The target was a bacterial DUF1788 domain-containing protein.

Target sequence: MNFETDHQEKFQNLAVALAEENRDNIRIEANGGNSILFVYPPKDELKYIEKAKEKYPNAEFIDVREALVEFIDSIGWEDFKDYYKGYQTEPENIFRDSDDEEKLESLIIGKIKKAINEEKLPFLIHTGALFGTEIENIHIVENPEVMKFGIPLVVFYPADIQPDGQIKYLGFKPASKYRCKLVK

Starting minibinder sequence: GPLTLEEVLDTIDDPKSFSRQFVLAQTAPFDFDADIDYENLRPNGRELVRIFRRQFIGELEEALAEAEDEEEREELQELLDYLREKQKEVFG

Predicted complex (target, then binder):
């Protein structure tokens, strides 16, 4: 099936999951988590994001790629380059182990918290950008503050769903079992 | 031999924000519909895109070699063919 036929059902399922009367069910299905994992084929990511912005114009779209740019800029390119070279066998550790003002994870959590303080649905998009950072989606969705917020986090999760129901993150990587409500 | 990631990073000394080009290059393999304006990338930014795509293609090749299910193998091969075509369009 393709985007034209699939996206309508996926967005209907998302709307049902986000309906006010169903929000307590998110925590039940997510074993105490308060996040929705919205799954779509990696090749259709831009189409799903564009459609989501049409359907949720008041949501806050938090782009992980922009968070990465902001993180690197907070360190400065010359210092980031030096850190990256210092971790050359495990360069992804700079995104997790930085001793500077804020970790990448903390920056993303801060953006989610800001959206919720403004009473907006937080939509985390381009989450494939976490690949190679050692920051995984599990670090965000199982963060204690995220789990306690009164508004659920929607995580845009580019993945292929196999016939046996197995989820392949970015098309190839077996997905972790997240404390999330799955919307596929 | 081909430049390593560290060697390419050593060529980047421009104080103007290169962070966007680095992030764009790192994420290009995962943003399959990205419309990257290669003519406006710096030469070392273009080389980063080549390196990160080659690395991701390598990950898919390893996944394909380990896949036992025929349908899974077909899906991985289709994704590989797509990414290899994208690489050829830009870098030959």
């Amino acid at each position: 099936m393709n985007f034209e036929t699939d996206h309508q059902e996926k967005f209907q399922n998302l709307a049902v999951a986000l309906a006010e009367e169903n929000r307590d069910n998110i925590r039940i299905e997510a074993n105490g988590g308060n996040s929705i994992l919205f799954v779509y084929p990696p090749k259709d990511e831009l189409k799903y994001i564009e459609k989501a912005k049409e359907k949720y114009p008041n949501a806050e779209f938090i782009d992980v790629r922009e968070a990465l740019v902001e993180f690197i800029d907070s360190i400065g390119w010359e210092d980031f380059k030096d850190y990256y070279k210092g971790y050359q066998t495990e360069p992804e550790n700079i995104f997790r182990d930085s001793d500077d003002e804020e970790k990448l994870e903390s920056l993303i959590i801060g953006k989610i918290k800001k959206a919720i303080n403004e009473e907006k649905l937080p939509f985390l998009i381009h989450t494939g950008a976490l690949f190679g950072t050692e920051i995984e989606n599990i670090h965000i969705v199982e963060n204690p503050e995220v789990m306690k917020f009164g508004i659920p986090l929607v995580v845009f999760y580019p993945a292929d769903i196999q016939p046996d129901g197995q989820i392949k993150y970015l098309g190839f990587k077996p997905a972790s079992k997240y404390r999330c409500k799955l919307v596929k | 031999g081909p430049l390593t990631l560290e060697e390419v990073l050593d060529t980047i000394d421009d104080p103007k924000s290169f962070s966007r080009q680095f992030v764009l290059a790192q994420t290009a393999p995962f943003d399959f519909d990205a419309d990257i304006d290669y003519e406006n990338l710096r030469p070392n930014g273009r080389e980063l895109v080549r390196i990160f795509r080659r690395q991701f293609i390598g990950e898919l090749e390893e996944a394909l070699a380990e896949a036992e299910d025929e349908e899974e193998r077909e899906e991985l091969q289709e994704l590989l063919d797509y990414l290899r075509e994208k690489q050829k369009e830009v870098f030959g």

All structures and binding effects described here come from computation, and none was measured.

## Design 1: Ser19Met

Ser19, on the binder's second helix, lay against target Ile72 and hydrogen-bonded to Asp73. The Ser19Met variant showed weaker predicted binding than the starting sequence, which remained the working design. No reliable complex emerged, so there were no new contacts to inspect. Methionine lacks the hydroxyl and needs more room, and either could have mattered.

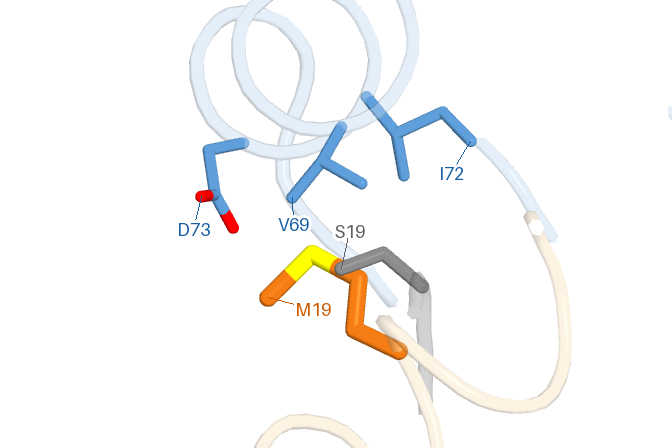
Ser19Met near target Val69, Ile72 and Asp73, with the old side chain in gray, the new one in orange and target residues in blue. Each close-up shows one of several predicted models, with close polar atoms joined by dashes; the discussion ignores those that don't recur across predictions.

## Design 2: Leu9Lys

Leu9, on the binder's first helix, rested against target Trp77 and Tyr84. With lysine there, the prediction was for a worse binder, and the edit was dropped. The variant could not be placed with confidence. Presumably a charged side chain was a poor substitute for leucine against these aromatic rings.

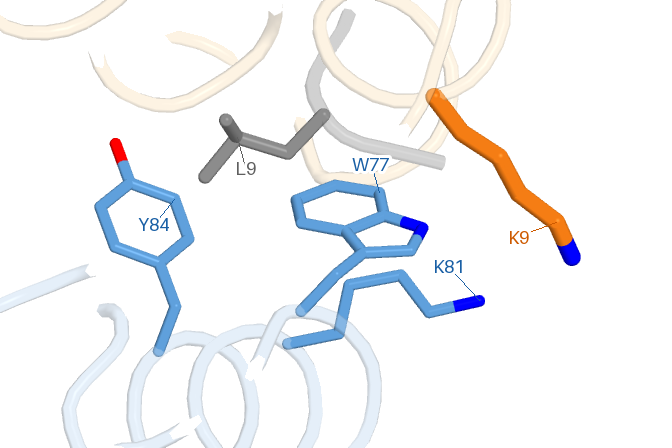
Leu9Lys beside target Trp77, Lys81 and Tyr84.

## Design 3: Arg20Phe

Binder Arg20, in helix 2, formed a salt bridge with target Glu66 and leaned on Val69. With Arg20Phe, predicted affinity roughly matched that of the working design, which stayed in place. The ring only grazed Val69, while binder Phe56 picked up target Phe131. Either the salt bridge contributed little or small adjustments elsewhere made up for it.

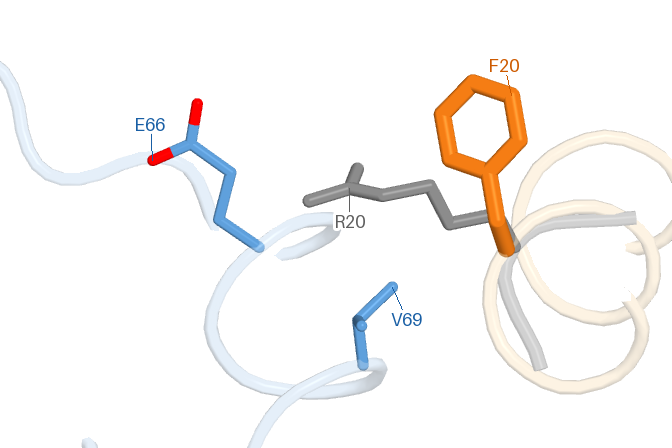
Arg20Phe with target Glu66 and Val69.

## Design 4: Ser19Tyr

Tyrosine replaced the binder serine that contacted target Ile72 and Asp73. Following Ser19Tyr, the modelled complex showed impaired binding, and serine was retained. There was no trustworthy pose. Tyrosine does have a hydroxyl, but at the far end of a large ring it probably could not reproduce serine's bond to Asp73.

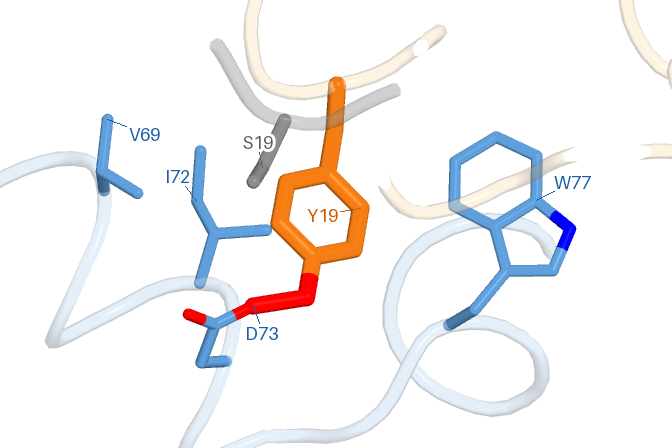
Ser19Tyr among target Val69, Ile72, Asp73 and Trp77.

## Design 5: Phe22Val and Phe52Leu

Binder Phe22, in helix 2, nestled against target Ile72, Phe80 and Tyr84, while Phe52, in helix 3, just brushed Tyr84. When these became valine and leucine, respectively, predicted binding got worse, and neither edit was kept. The binder found no convincing position. I suspect the loss of the better-packed Phe22 ring, although the two edits were not separated.

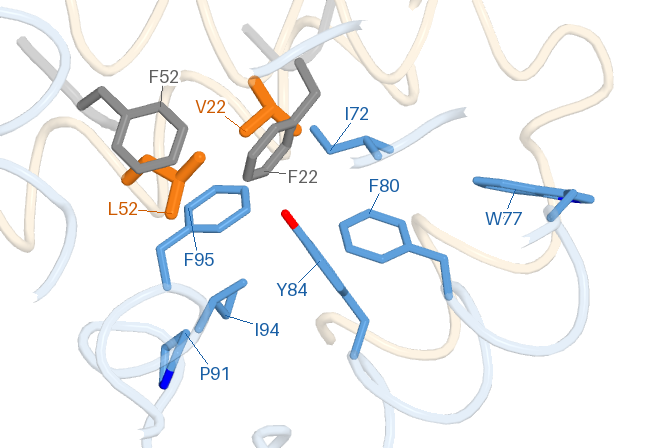
Phe22Val and Phe52Leu with target residues including Ile72, Trp77, Phe80 and Tyr84.

## Design 6: Phe30Trp

Phe30, in the loop after the binder's second helix, lay on target Phe131 and Leu170. Phe30Trp was computed to be about neutral for affinity and was not adopted. The indole kept both contacts, reached target Gly128 and hydrogen-bonded to its backbone. Target Arg65 gained a salt bridge with binder Asp35 but lost its contact with Thr27. The site apparently had room for a larger ring without rewarding it.

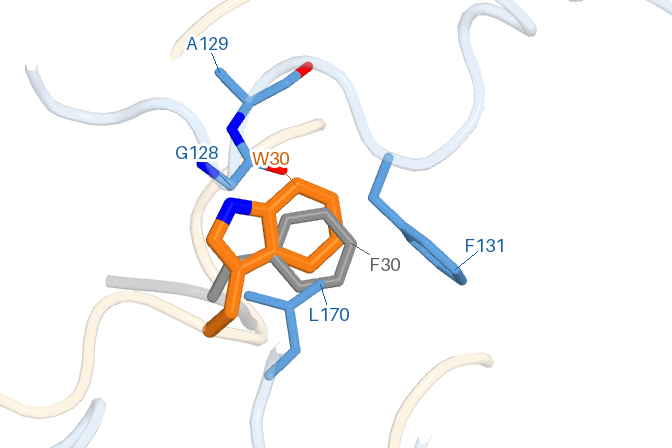
Phe30Trp beside target Gly128, Ala129, Phe131 and Leu170.

## Design 7: Glu6Tyr and Ser19Met

Binder Glu6, in helix 1, touched target Lys85, and Ser19 engaged Ile72 and Asp73. The variant combining Glu6Tyr and Ser19Met showed reduced predicted binding and was set aside. Its placement was uncertain. Ser19Met had done the same alone and could account for the result, so little could be learned about Glu6Tyr.

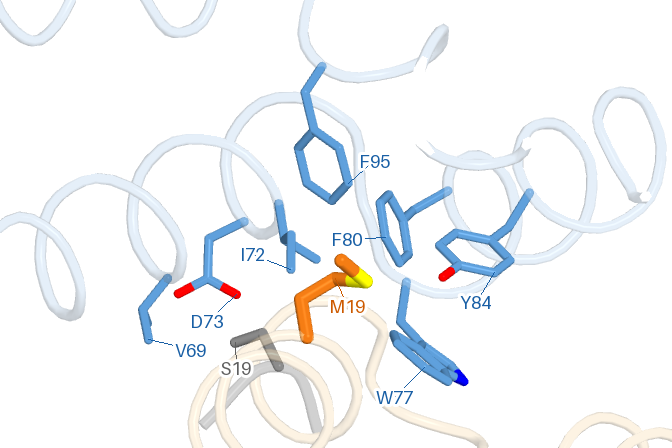
Ser19Met, with the variant laid onto the earlier design's pose, near target residues including Ile72, Asp73 and Trp77.

## Design 8: Phe30Pro and Glu72Asp

The binder's loop residue Phe30 contacted target Phe131 and Leu170, and Glu72, in helix 4, formed a salt bridge with target Lys168. Together, Phe30Pro and Glu72Asp were expected to make a worse binder, and the working design stood. No dependable structure resulted. Proline removes the aromatic ring and restricts the backbone, making it the likelier cause, though it was not tested alone.

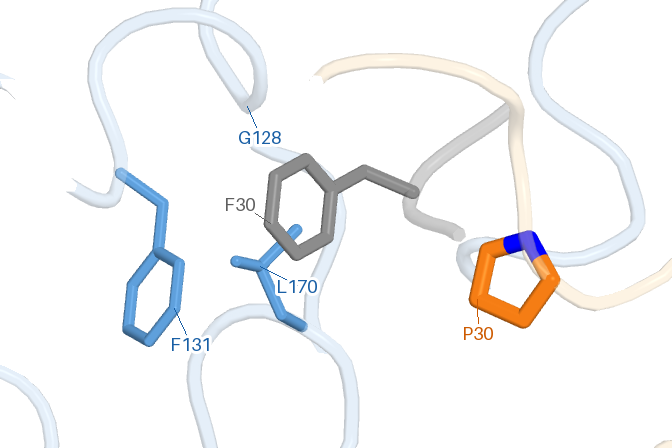
Phe30Pro, with the variant laid onto the earlier design's pose, near target Gly128, Phe131 and Leu170.

## Design 9: Phe56Trp

Phe56, on the binder's third helix, sat against target Phe172. With Phe56Trp, computed affinity fell relative to the working design, so phenylalanine stayed. The complex was too uncertain to interpret. The larger indole may not have fitted here, even though position 30 had tolerated the same exchange.

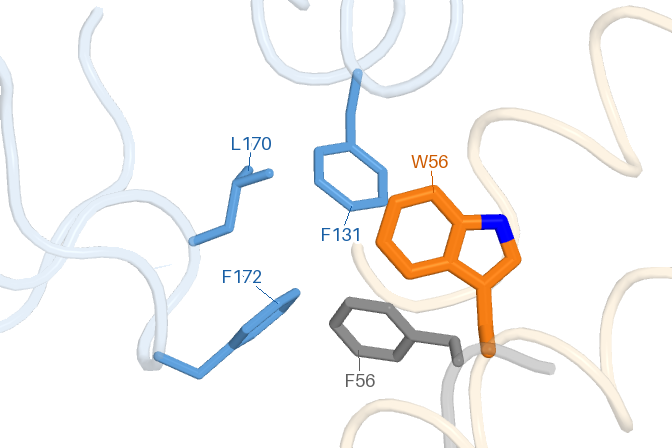
Phe56Trp with target Phe131, Leu170 and Phe172.

## Design 10: Ala28Pro

Binder Ala28, in the loop after helix 2, made no persistent contact with the target. Following Ala28Pro, the complex showed improved predicted binding, and this became the working design.

The proline ring settled on target Phe131. Binder Gln26 gained a hydrogen bond to the backbone of target Ala129, and binder Phe30 reached Pro42. Target Arg65 exchanged its contact with Thr27 for a salt bridge with Asp35. Proline probably supplied nonpolar surface while stiffening the loop in a suitable shape.

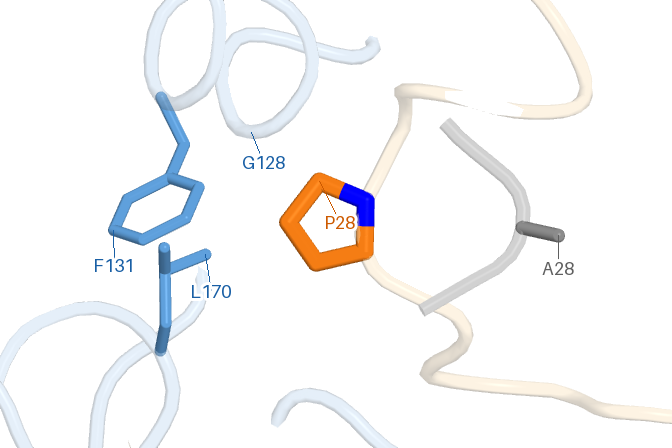
Ala28Pro, with the old binder laid onto the new pose, beside target Gly128, Phe131 and Leu170.

## Design 11: Leu60Ile and Glu72Asp

Binder Leu60, in helix 3, touched target Phe172, while Glu72 paired with target Lys168. When it came to Leu60Ile with Glu72Asp, modelled binding got better, and both edits were carried forward.

Both new residues kept their predecessors' partners. Binder Glu75 no longer sat near the like charge of target Asp160, which may have helped, but binder Asp31 and Asp35 lost contact with Leu46 and Arg65, respectively. The contacts offered no clear explanation, and neither edit could be credited alone.

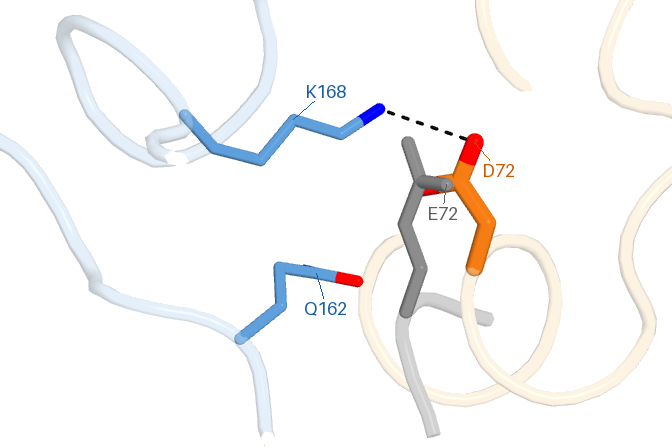
Glu72Asp with target Gln162 and Lys168.

## Design 12: Phe22Leu and Ala63Ser

Binder Phe22 now contacted target Ile72, Trp77, Phe80 and Tyr84, whereas Ala63, in helix 3, only skimmed Phe172. Phe22Leu with Ala63Ser was predicted to reduce affinity, and the pair was discarded.

Leucine held Phe80 and Tyr84 and reached Phe95, but gave up Ile72 and Trp77. Serine remained marginal against Phe172. Binder Leu9 also lost Trp77, although Leu5 and Phe18 gained contacts. As with valine, the result suggested that position 22 needed a broad ring, but again a second edit clouded the comparison.

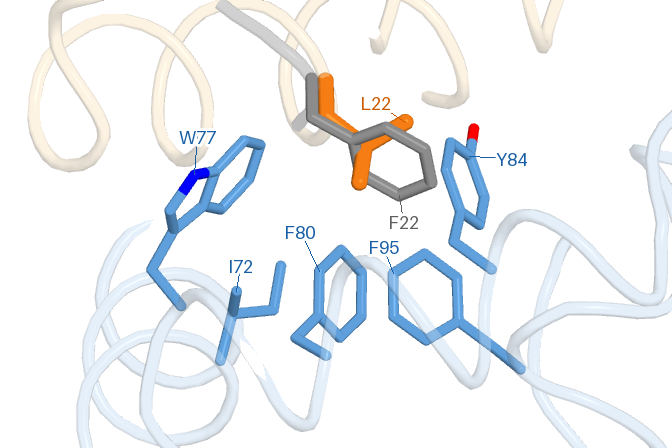
Phe22Leu among target Ile72, Trp77, Phe80, Tyr84 and Phe95.

## Design 13: Phe18Ala

Phe18, in the binder's second helix, leaned on target Trp77. The Phe18Ala variant showed stronger predicted binding and became the working design. Alanine still touched Trp77. Elsewhere, binder Glu6 hydrogen-bonded to target Gln88, Asp10 formed a salt bridge with target Lys81, and Arg20 packed against target Val69. Removing the ring may have let the first two helices seat more comfortably.

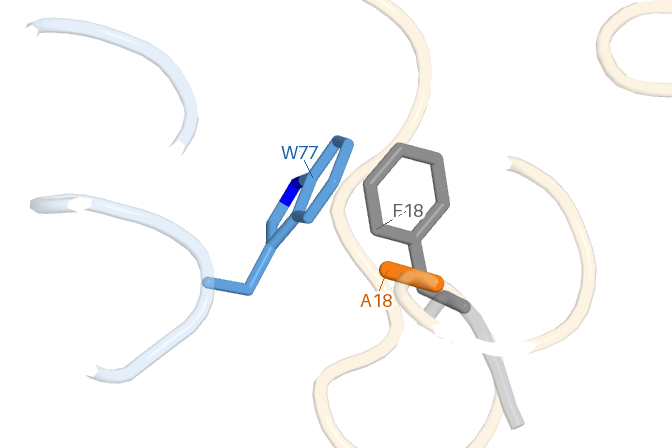
Phe18Ala beside target Trp77.

## Design 14: Gly45Val and Leu76Ile

Binder Gly45, in helix 3, had no lasting contact with the target, and Leu76, in helix 4, rested on Phe172. Gly45Val with Leu76Ile gave a better binder in the prediction, and both joined the working design.

Valine also made no regular contact, and isoleucine scarcely reached Phe172, but binder Ala63 and Leu79 now packed against that ring. The salt bridge from Asp10 to target Lys81 disappeared. Replacing a flexible glycine might have steadied the helix, or isoleucine might have allowed repacking; the pair could not distinguish these.

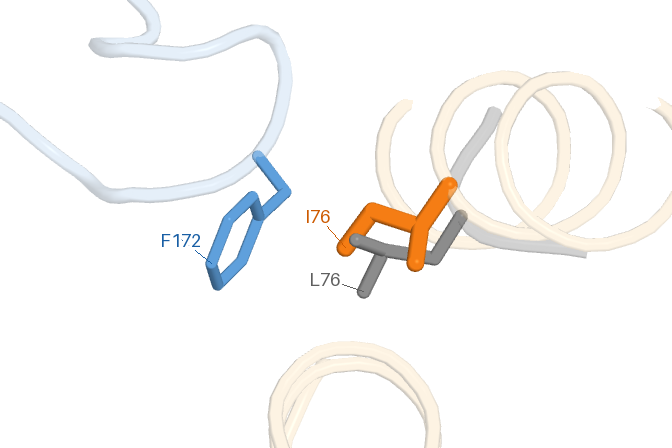
Leu76Ile beside target Phe172.

## Design 15: Leu5Thr and Ala63Tyr

Binder Leu5, in helix 1, lightly touched target Tyr84 and Gln88, and Ala63 sat on Phe172. With Leu5Thr and Ala63Tyr, expected affinity decreased relative to the working design, which was retained. Threonine kept the same glancing contacts, while tyrosine spread over target Phe172, Lys173 and Pro174. The contacts did not explain the decline.

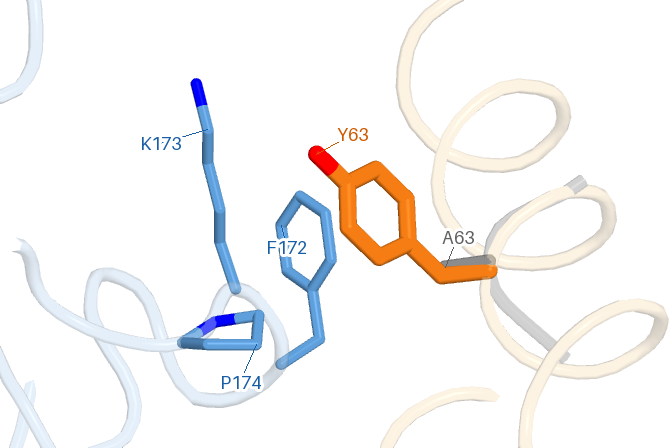
Ala63Tyr with target Phe172, Lys173 and Pro174.

## Design 16: Ser19Val

Binder Ser19 still lay against target Ile72 and hydrogen-bonded to Asp73. Following Ser19Val, computed binding was impaired, and serine stayed. Valine packed against target Val69, Ile72 and Trp77 but could not bond to Asp73. Taken with methionine and tyrosine, this suggested that a small, well-placed hydroxyl was worth more here than added hydrophobic surface.

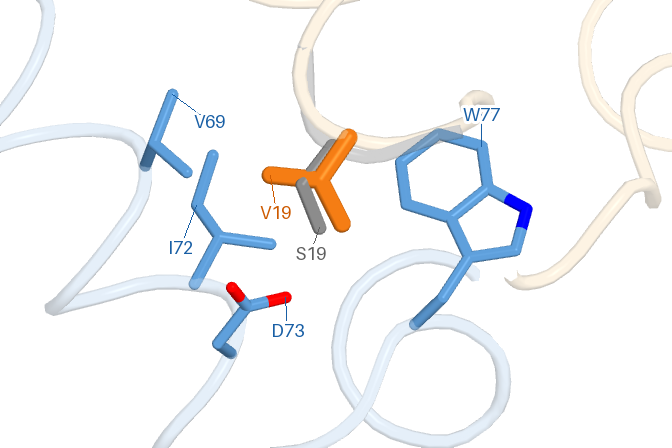
Ser19Val among target Val69, Ile72, Asp73 and Trp77.

## The best design and what the predictions favor

Design 14 was the best overall, carrying Phe18Ala, Ala28Pro, Gly45Val, Leu60Ile, Glu72Asp and Leu76Ile. It was predicted to bind far better than the start, with a confidently modelled interface.

Final sequence: GPLTLEEVLDTIDDPKSASRQFVLAQTPPFDFDADIDYENLRPNVRELVRIFRRQFIGEIEEALAEAEDEEDREEIQELLDYLREKQKEVFG

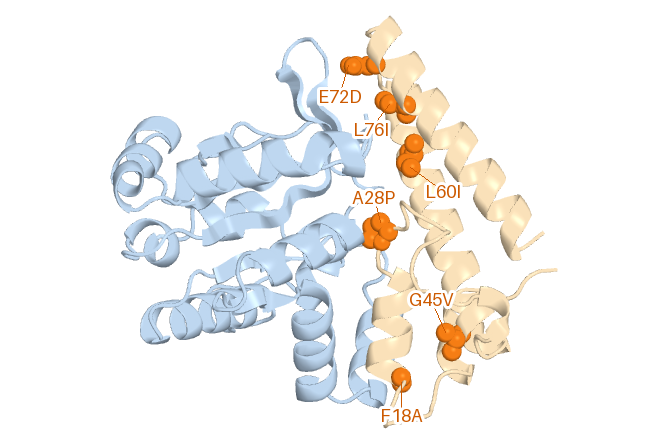
The whole final complex, with the target in pale blue, the binder in pale orange and side chains that differ from the start as orange spheres.

Against the target's helical patch of Ile72, Trp77, Phe80 and Tyr84, the predictions favor a binder with hydrophobic Leu9, probably the full ring of Phe22, a small alanine at 18, and Ser19 to bond with Asp73. Near target Phe131 and Leu170, they favor proline at binder position 28 and apparently an aromatic residue at 30. Around target Phe172, they favor nonpolar packing from binder Phe56, Ile60, Ala63 and Leu79, with Asp72 nearby pairing with Lys168. Ile60 with Asp72, and Val45 with Ile76, are supported only as pairs, and the binder's Arg20 salt bridge seems dispensable.

The predictions argue against lysine at 9, larger replacements for Ser19, and tryptophan at 56. Less certainly, because other edits accompanied them, they also disfavor smaller aliphatic residues at 22, proline at 30 and tyrosine at 63.